# Designing a minibinder against a general stress protein 17M-like domain

The target is a general stress protein 17M-like domain-containing protein from Chloroflexota.

Target sequence: MAKTVVRLFKDSQQAEKAVADLKAAGYTAEDIGILTASISAAKRLAGDTTIAKDLSLPEAGPVCAIGPVAAVLNEVLTSKGDGEAALAATLNIPEETVKYYEFGVAMGGVLISVHTDEGRSSKAQEILRFAGAETIEKGARWSKSPGFASASRMTQTNPIDAPMSGDFRRY

Starting binder, 63 residues: SVERELEEIIRYLRENGLNAYGTRAFFRAMLSAREQREFLRRLRGLSPEEAHEAFRAAFFSHN

In silico complex, binder last:
């Protein structure tokens, strides 16, 4: 059964450790999605993998993408489709959670996804957590903000455990 | 006004080559009216890099 694990890192150093540890554990470049606003971080994270550039998302702005995320965004954004919806579908998370990750990426964070199966997802979660990934509780506090409730909606999920996304149970 | 000051900060970041995407949405979504005024007050006199770091720190450390 296919499974995607998604985590946000606040800086590229933590993300670099996560990618190195994933590769050491047997995940391949085709398994690892990366989204960052920094071309220099993307170069350090990509290894030999092609970096998709000249992409833009509504809340993150200009971004670089690597791996499965790059393939999806290249296709959708070239046809002027909805990049947030495409990410939500590819990562199996709500669009509100995609907006939260976009804000993090805009603030210099690195989004990492591991595209795997149910049997290997716990290992990927451990590796990402050990590298310093942001906790799912932080996402919950983000969506419960009083300002969030009274302003135009940017992200809405409460609790973070969204039944159809699967990923929230693992954060 | 708060709205005008926020737009001035966003322009300040952009004019100095710093990522200002998501800043408006975060500011509006995560801060109360009082917190918005206090945050803008704290940004006065900061360099573009310091202002950008203040937004980043607020996002990753917000409770």
């Amino acid at each position: 059964m296919a499974k995607t694990v998604v985590r946000l890192f606040k800086d590229s150093q933590q993300a670099e450790k996560a990618v190195a540890d994933l590769k050491a554990a047997g995940y391949t470049a085709e398994d690892i999605g990366i989204l960052t606003a920094s071309i220099s971080a993307a170069k350090r994270l990509a290894g030999d993998t092609t970096i998709a550039k000249d992409l833009s998302l509504p809340e993150a702005g200009p971004v670089c993408a690597i791996g499965p995320v790059a393939a999806v965004l290249n296709e959708v954004l070239t046809s002027k489709g909805d990049g947030e919806a495409a990410l939500a579908a590819t990562l199996n998370i709500p669009e509100e959670t995609v907006k939260y990750y976009e804000f993090g990426v805009a603030m210099g964070g690195v989004l990492i996804s591991v595209h795997t199966d149910e049997g290997r997802s716990s290992k990927a979660q451990e590796i990402l957590r050990f590298a310093g990934a942001e906790t799912i509780e932080k996402g919950a506090r983000w969506s419960k903000s009083p300002g969030f409730a009274s302003a135009s909606r940017m992200t809405q999920t409460n609790p973070i455990d969204a039944p159809m996304s699967g990923d929230f149970r693992r954060y | 006004s708060v709205e005008r000051e926020l737009e001035e900060i966003i322009r300040y970041l952009r004019e100095n080559g710093l990522n200002a995407y998501g800043t408006r949405a975060f500011f509006r979504a995560m801060l109360s009216a009082r917190e918005q005024r206090e945050f803008l007050r704290r940004l006065r006199g900061l360099s573009p890099e310091e202002a950008h770091e203040a937004f980043r720190a607020a996002f990753f450390s917000h409770n």

The binder docks mainly through helices 2 and 4. Its F59 and F60 lie against the target surface around G104 and M107, while helix 2 stretches from the target's E59 loop to its W142 and F148. All structures and binding outcomes here are predicted by computer, not measured.

Each step makes substitutions in the running best, initially this design, and is compared with it. Residues are the binder's unless assigned to the target.

## Step 1: M30S and F59W

M30, in helix 2, touches target W142. F59, in helix 4, nestles among target L8, Y100, F103, G104, M107 and W142. The variant is a poorer predicted binder and cannot be placed reliably. Serine may offer too little nonpolar surface, or tryptophan too much bulk.

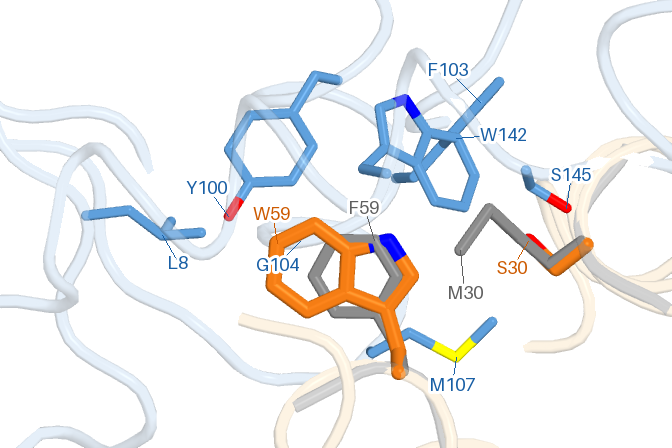
F59W and M30S on the earlier pose near target F103, M107 and W142, with old side chains gray, new ones orange and target residues blue. These views use one predicted model apiece and draw its polar contacts as dashes; only those that persist from model to model count as bonds in the text.

## Step 2: N19M, G22I, F55S and H62Y

Loop residue N19 touches target A106, and G22 in helix 2 makes a backbone hydrogen bond with target E59. F55 in helix 4 meets target M107, while H62 in the tail grazes target K138 and R141. A poorer predicted binder results, its position uncertain. Crowding at 22 or lost packing at 55 could explain it.

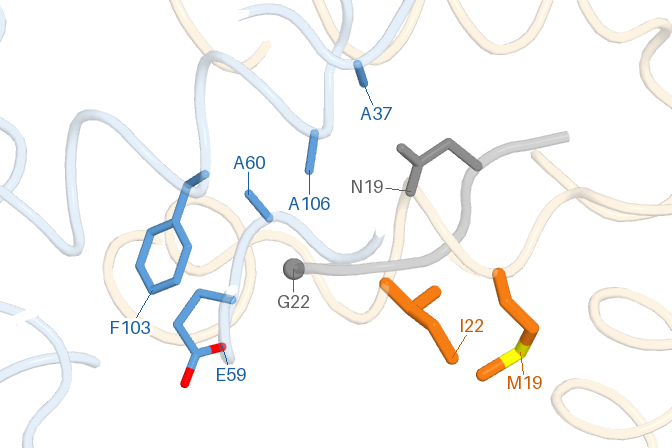
N19M and G22I on the earlier pose, near target E59, F103 and A106.

## Step 3: F26Y, R56N, F59L and F60M

F26 in helix 2 rests on target W142. In helix 4, R56 hydrogen-bonds to the target backbone at K10 and M107, and both phenylalanines touch target G104 and M107. This is a far poorer predicted binder, with no dependable docking. Removing two rings and the arginine together probably dismantles the central contact.

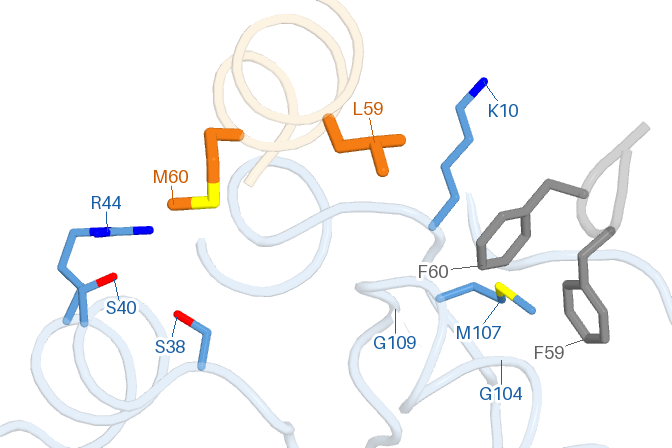
F60M and F59L on the earlier pose, near target K10, G104 and M107.

## Step 4: F55V and R56E

Both helix 4 residues lean on target M107, and R56 also bonds to the target backbone. The pair gives a much poorer predicted binder whose placement is unresolved. Glutamate cannot donate arginine's hydrogen bonds and may repel target D11, although the smaller valine could also matter.

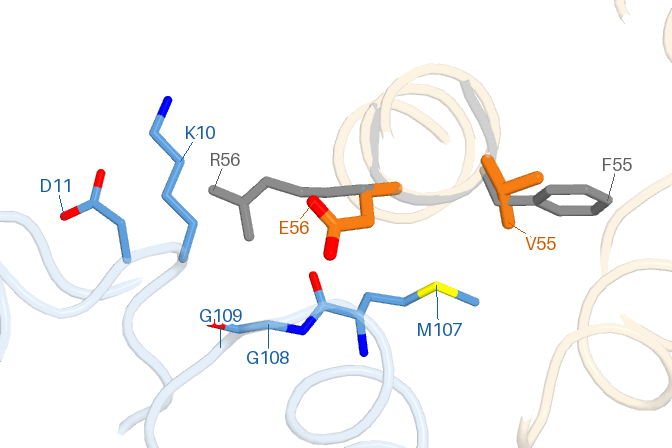
R56E and F55V on the earlier pose, near target K10, D11 and M107.

## Step 5: Y21H, F26D, F59I and N63Q

Y21 in helix 2 lies along target A60, G61 and P62. F26 and F59 share target W142, and the terminal N63 hydrogen-bonds to target R141. The design is a far poorer predicted binder and finds no clear pose. Aspartate against tryptophan and the missing ring at 59 are plausible costs.

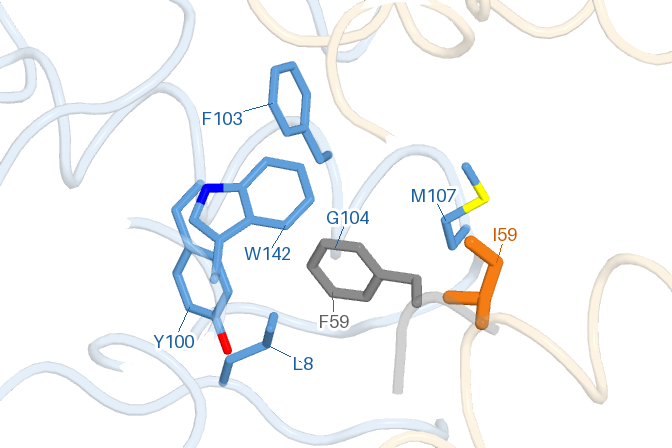
F59I on the earlier pose, among target Y100, F103, M107 and W142.

## Step 6: F59V and H62Y

F59 occupies the target's hydrophobic patch, whereas H62 only brushes target K138 and R141. Together these substitutions make a poorer predicted binder, without a trustworthy pose. Valine is probably too short to span the patch, but H62Y may contribute.

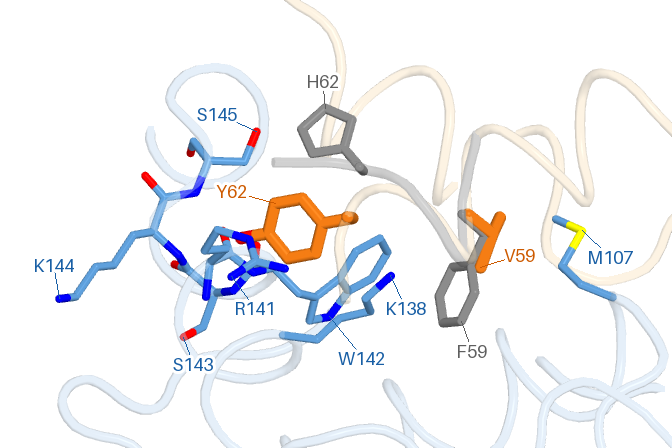
F59V and H62Y on the earlier pose, near target M107, K138 and W142.

## Step 7: R28K and L31K

R28 in helix 2 skims target G147 and A151, and loop residue L31 has no consistent contact. The variant is an equally good predicted binder, or nearly so, and is not kept. K28 meets target G147, K31 stays free, and in a shifted pose A29 replaces M30 against target W142. These peripheral positions seem to tolerate lysine.

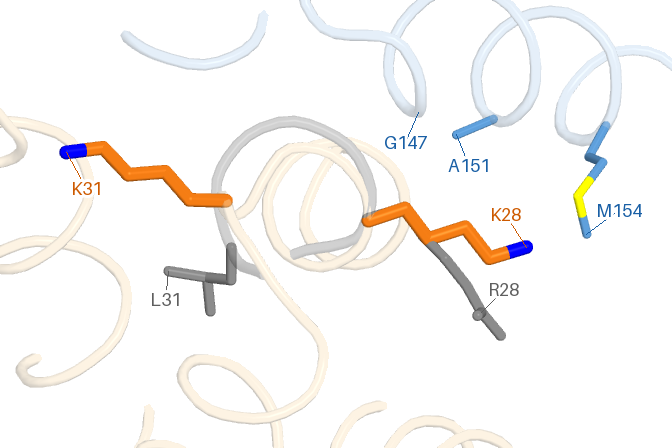
R28K and L31K near target G147, A151 and M154, with the old binder laid onto the new pose.

## Step 8: Y21E and R56I

Y21 covers the target's A60–P62 loop, and R56 bonds to the target backbone at K10 and M107. The outcome is a far poorer predicted binder with uncertain docking. Isoleucine's side chain makes no hydrogen bonds, and glutamate may sit badly near target E59.

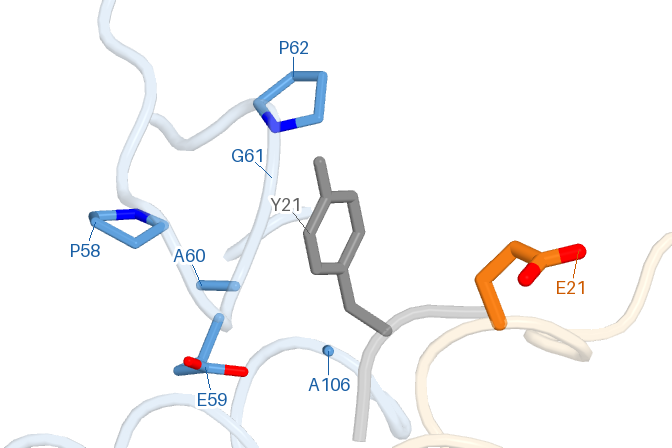
Y21E beside the target loop from P58 to P62.

## Step 9: Y21V and F55K

These aromatic residues touch the target's A60–P62 loop and its M107, respectively. Replacing both yields a poorer predicted binder that cannot be positioned with confidence. Lost packing at either site might be responsible.

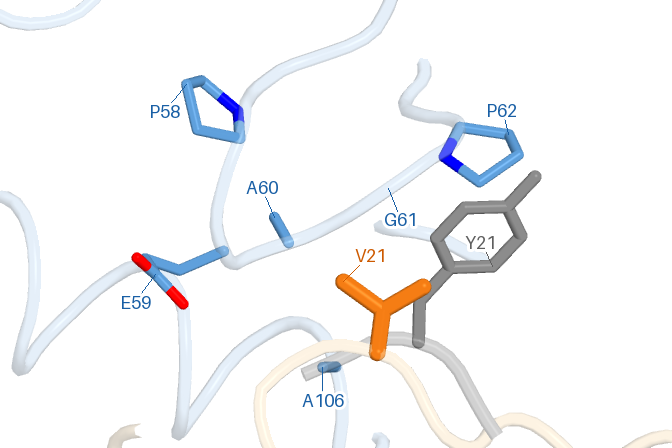
Y21V near target E59, A60, G61 and P62.

## Step 10: L31F and R56V

L31 has no regular target partner, while R56 reaches target K10 and M107. This variant is a poorer predicted binder, and its pose is doubtful. Losing the arginine's hydrogen bonds seems the likelier cause.

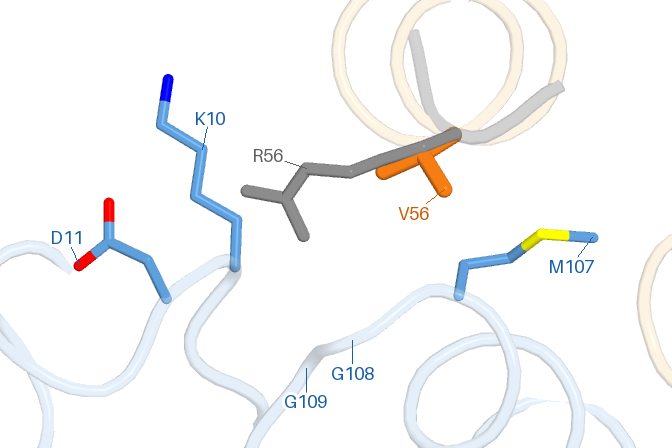
R56V on the earlier pose, near target K10, D11 and M107.

## Step 11: Y21P, F26R, L31R and S61N

Y21 meets the target's A60–P62 loop and F26 its W142. L31 is free, and S61 in helix 4 just reaches target K138. The combination is a poorer predicted binder with no settled placement. One possible cause is that arginine serves target W142 less well than a ring does.

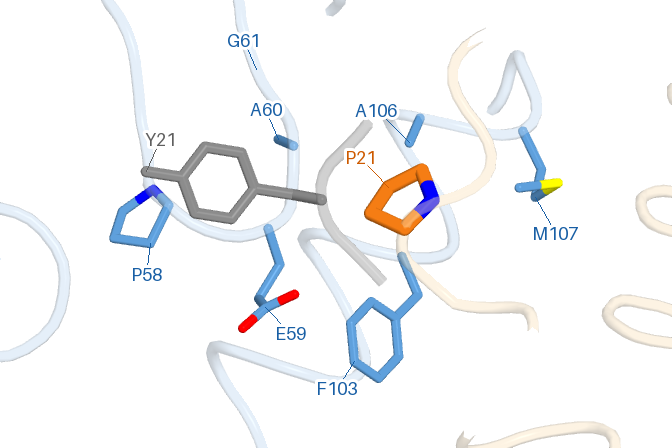
Y21P near target P58, E59, A60 and G61.

## Step 12: R56V and F59Y

R56 supplies hydrogen bonds to the target backbone, and F59 lies between target M107 and W142. Again a poorer predicted binder emerges, without a reliable pose. Tyrosine adds a hydroxyl to a nonpolar site, but the shared R56V could explain both this result and step 10.

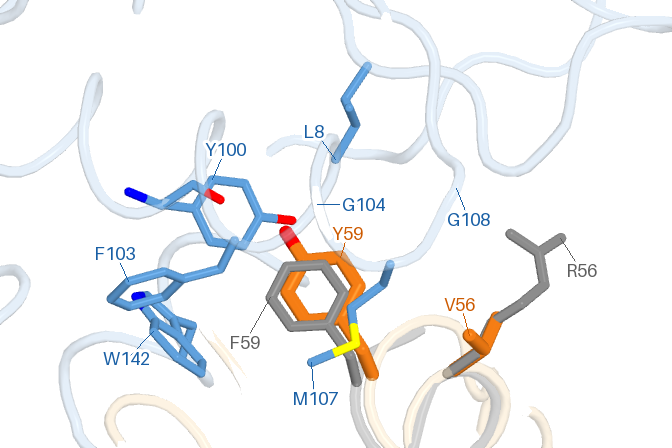
F59Y and R56V on the earlier pose, near target Y100, F103, M107 and W142.

## Step 13: M30F and R56E

M30 contacts target W142, and R56 contacts target K10 and M107. The result is a much poorer predicted binder, its docking undetermined. The echo of step 4 suggests that negative charge at 56 is costly, though neither step isolates it.

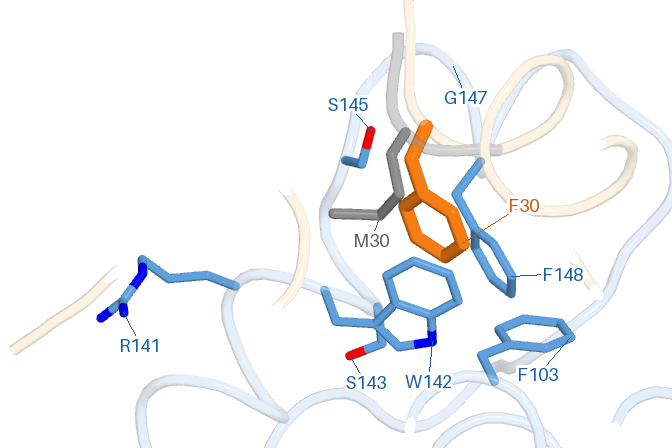
M30F on the earlier pose, near target W142, S145 and F148.

## Step 14: R37Y and N63P

R37 in helix 3 makes no lasting contact, while N63 packs against and hydrogen-bonds to target R141. This is a better predicted binder and becomes the running best. Y37 remains off the interface, and P63 bonds to target R141 through its backbone. The pose shifts, moving A29 from target F148 to W142. Proline may steady the tail, but the contacts offer no clear explanation.

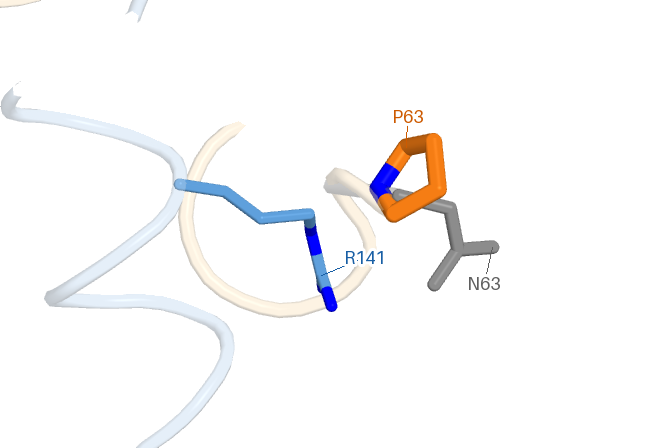
N63P beside target R141, with the old binder laid onto the new pose.

## Step 15: Y21R, G22P, A29G and M30I

All four lie in helix 2. Y21 covers the target's A60–P62 loop, and G22 bonds to the backbone of target E59. A29 now touches target W142 and bonds to target S145, while M30 meets target Y100 and W142.

The variant is a better predicted binder and is carried forward. R21 lies against target E59, a suitable partner for its positive charge. P22 gains nonpolar contact with target F103, A106 and M107, I30 meets target W142 and F148, and G29 makes only glancing contacts.

As the pose shifts, N19 bonds to the backbone of target A60, A25 reaches target F148, and F26 regains target W142. R56 loses its bond to target M107, and F59 leaves target L8. Helix 2 probably seats better overall, though no single substitution can be credited.

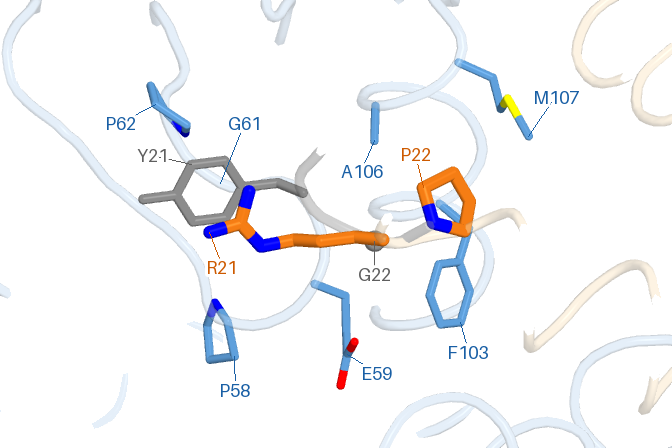
Y21R and G22P near target E59, F103, A106 and M107.

## Step 16: L18Y and A57E

Neither L18, in a loop, nor A57, in helix 4, steadily touches the target. Changing them produces a far better predicted binder, the new running best. Y18 still has no regular contact, but E57 forms a salt bridge with target K10. Neighbouring R56 now packs against that lysine and pairs with target D11. These complementary charges probably drive the gain, although Y18 may help indirectly.

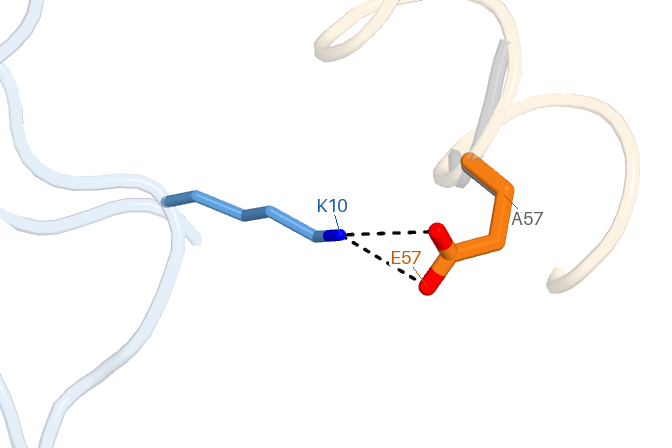
A57E beside target K10.

## Step 17: Y37R and A54V

Y37 in helix 3 and A54 in helix 4 both lack steady target contacts, and Y37R restores the starting residue. The design is a better predicted binder and is kept. Neither new side chain engages the target, so contacts do not explain the gain; an effect on the binder's own fold is possible.

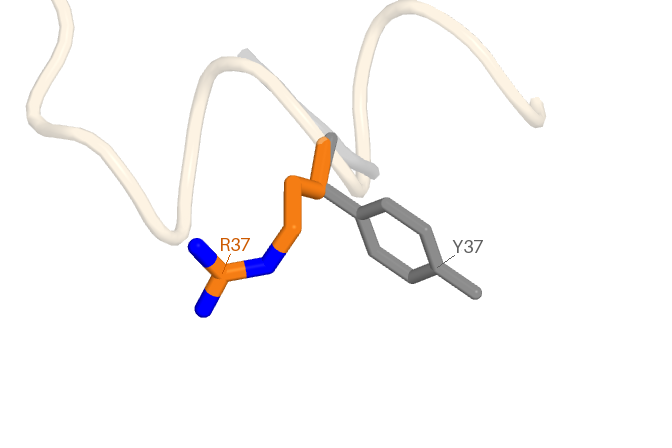
Y37R, with no target residue close enough to be drawn.

## What the predictions favor

The best design comes from step 17 and is a far better predicted binder than the start, with a confidently modelled interface. It carries L18Y, Y21R, G22P, A29G, M30I, A54V, A57E and N63P.

Final sequence: SVERELEEIIRYLRENGYNARPTRAFFRGILSAREQREFLRRLRGLSPEEAHEVFREAFFSHP

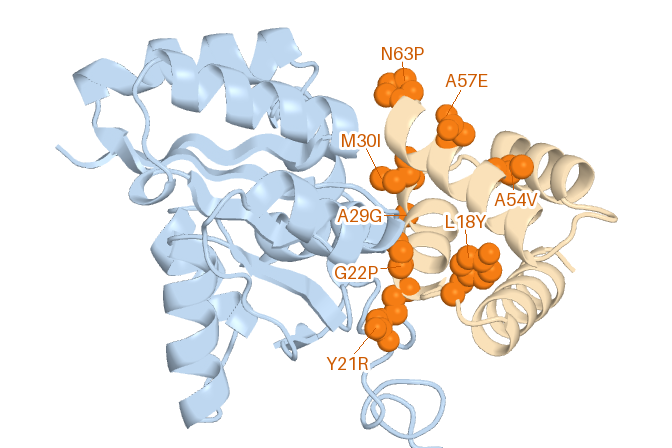
The final complex, target pale blue and binder pale orange, with side chains that differ from the start as orange spheres.

The predictions favor phenylalanines at 59 and 60, over the target surface around G104 and M107. Beside them, arginine at 56 and glutamate at 57 complement target D11 and K10, with the arginine also bonding to the target backbone.

Along helix 2, they favor arginine at 21 beside target E59, proline at 22 against target F103, A106 and M107, and nonpolar side chains at 25, 26 and 30 for target F103, W142 and F148. G29 and the tail, ending in P63, add backbone hydrogen bonds.

They argue against replacing R56, especially with an acid, and against giving up the phenylalanines at 26, 55, 59 or 60. Every variant that did so was a poorer predicted binder, but each carried other substitutions, so these cautions remain inferences.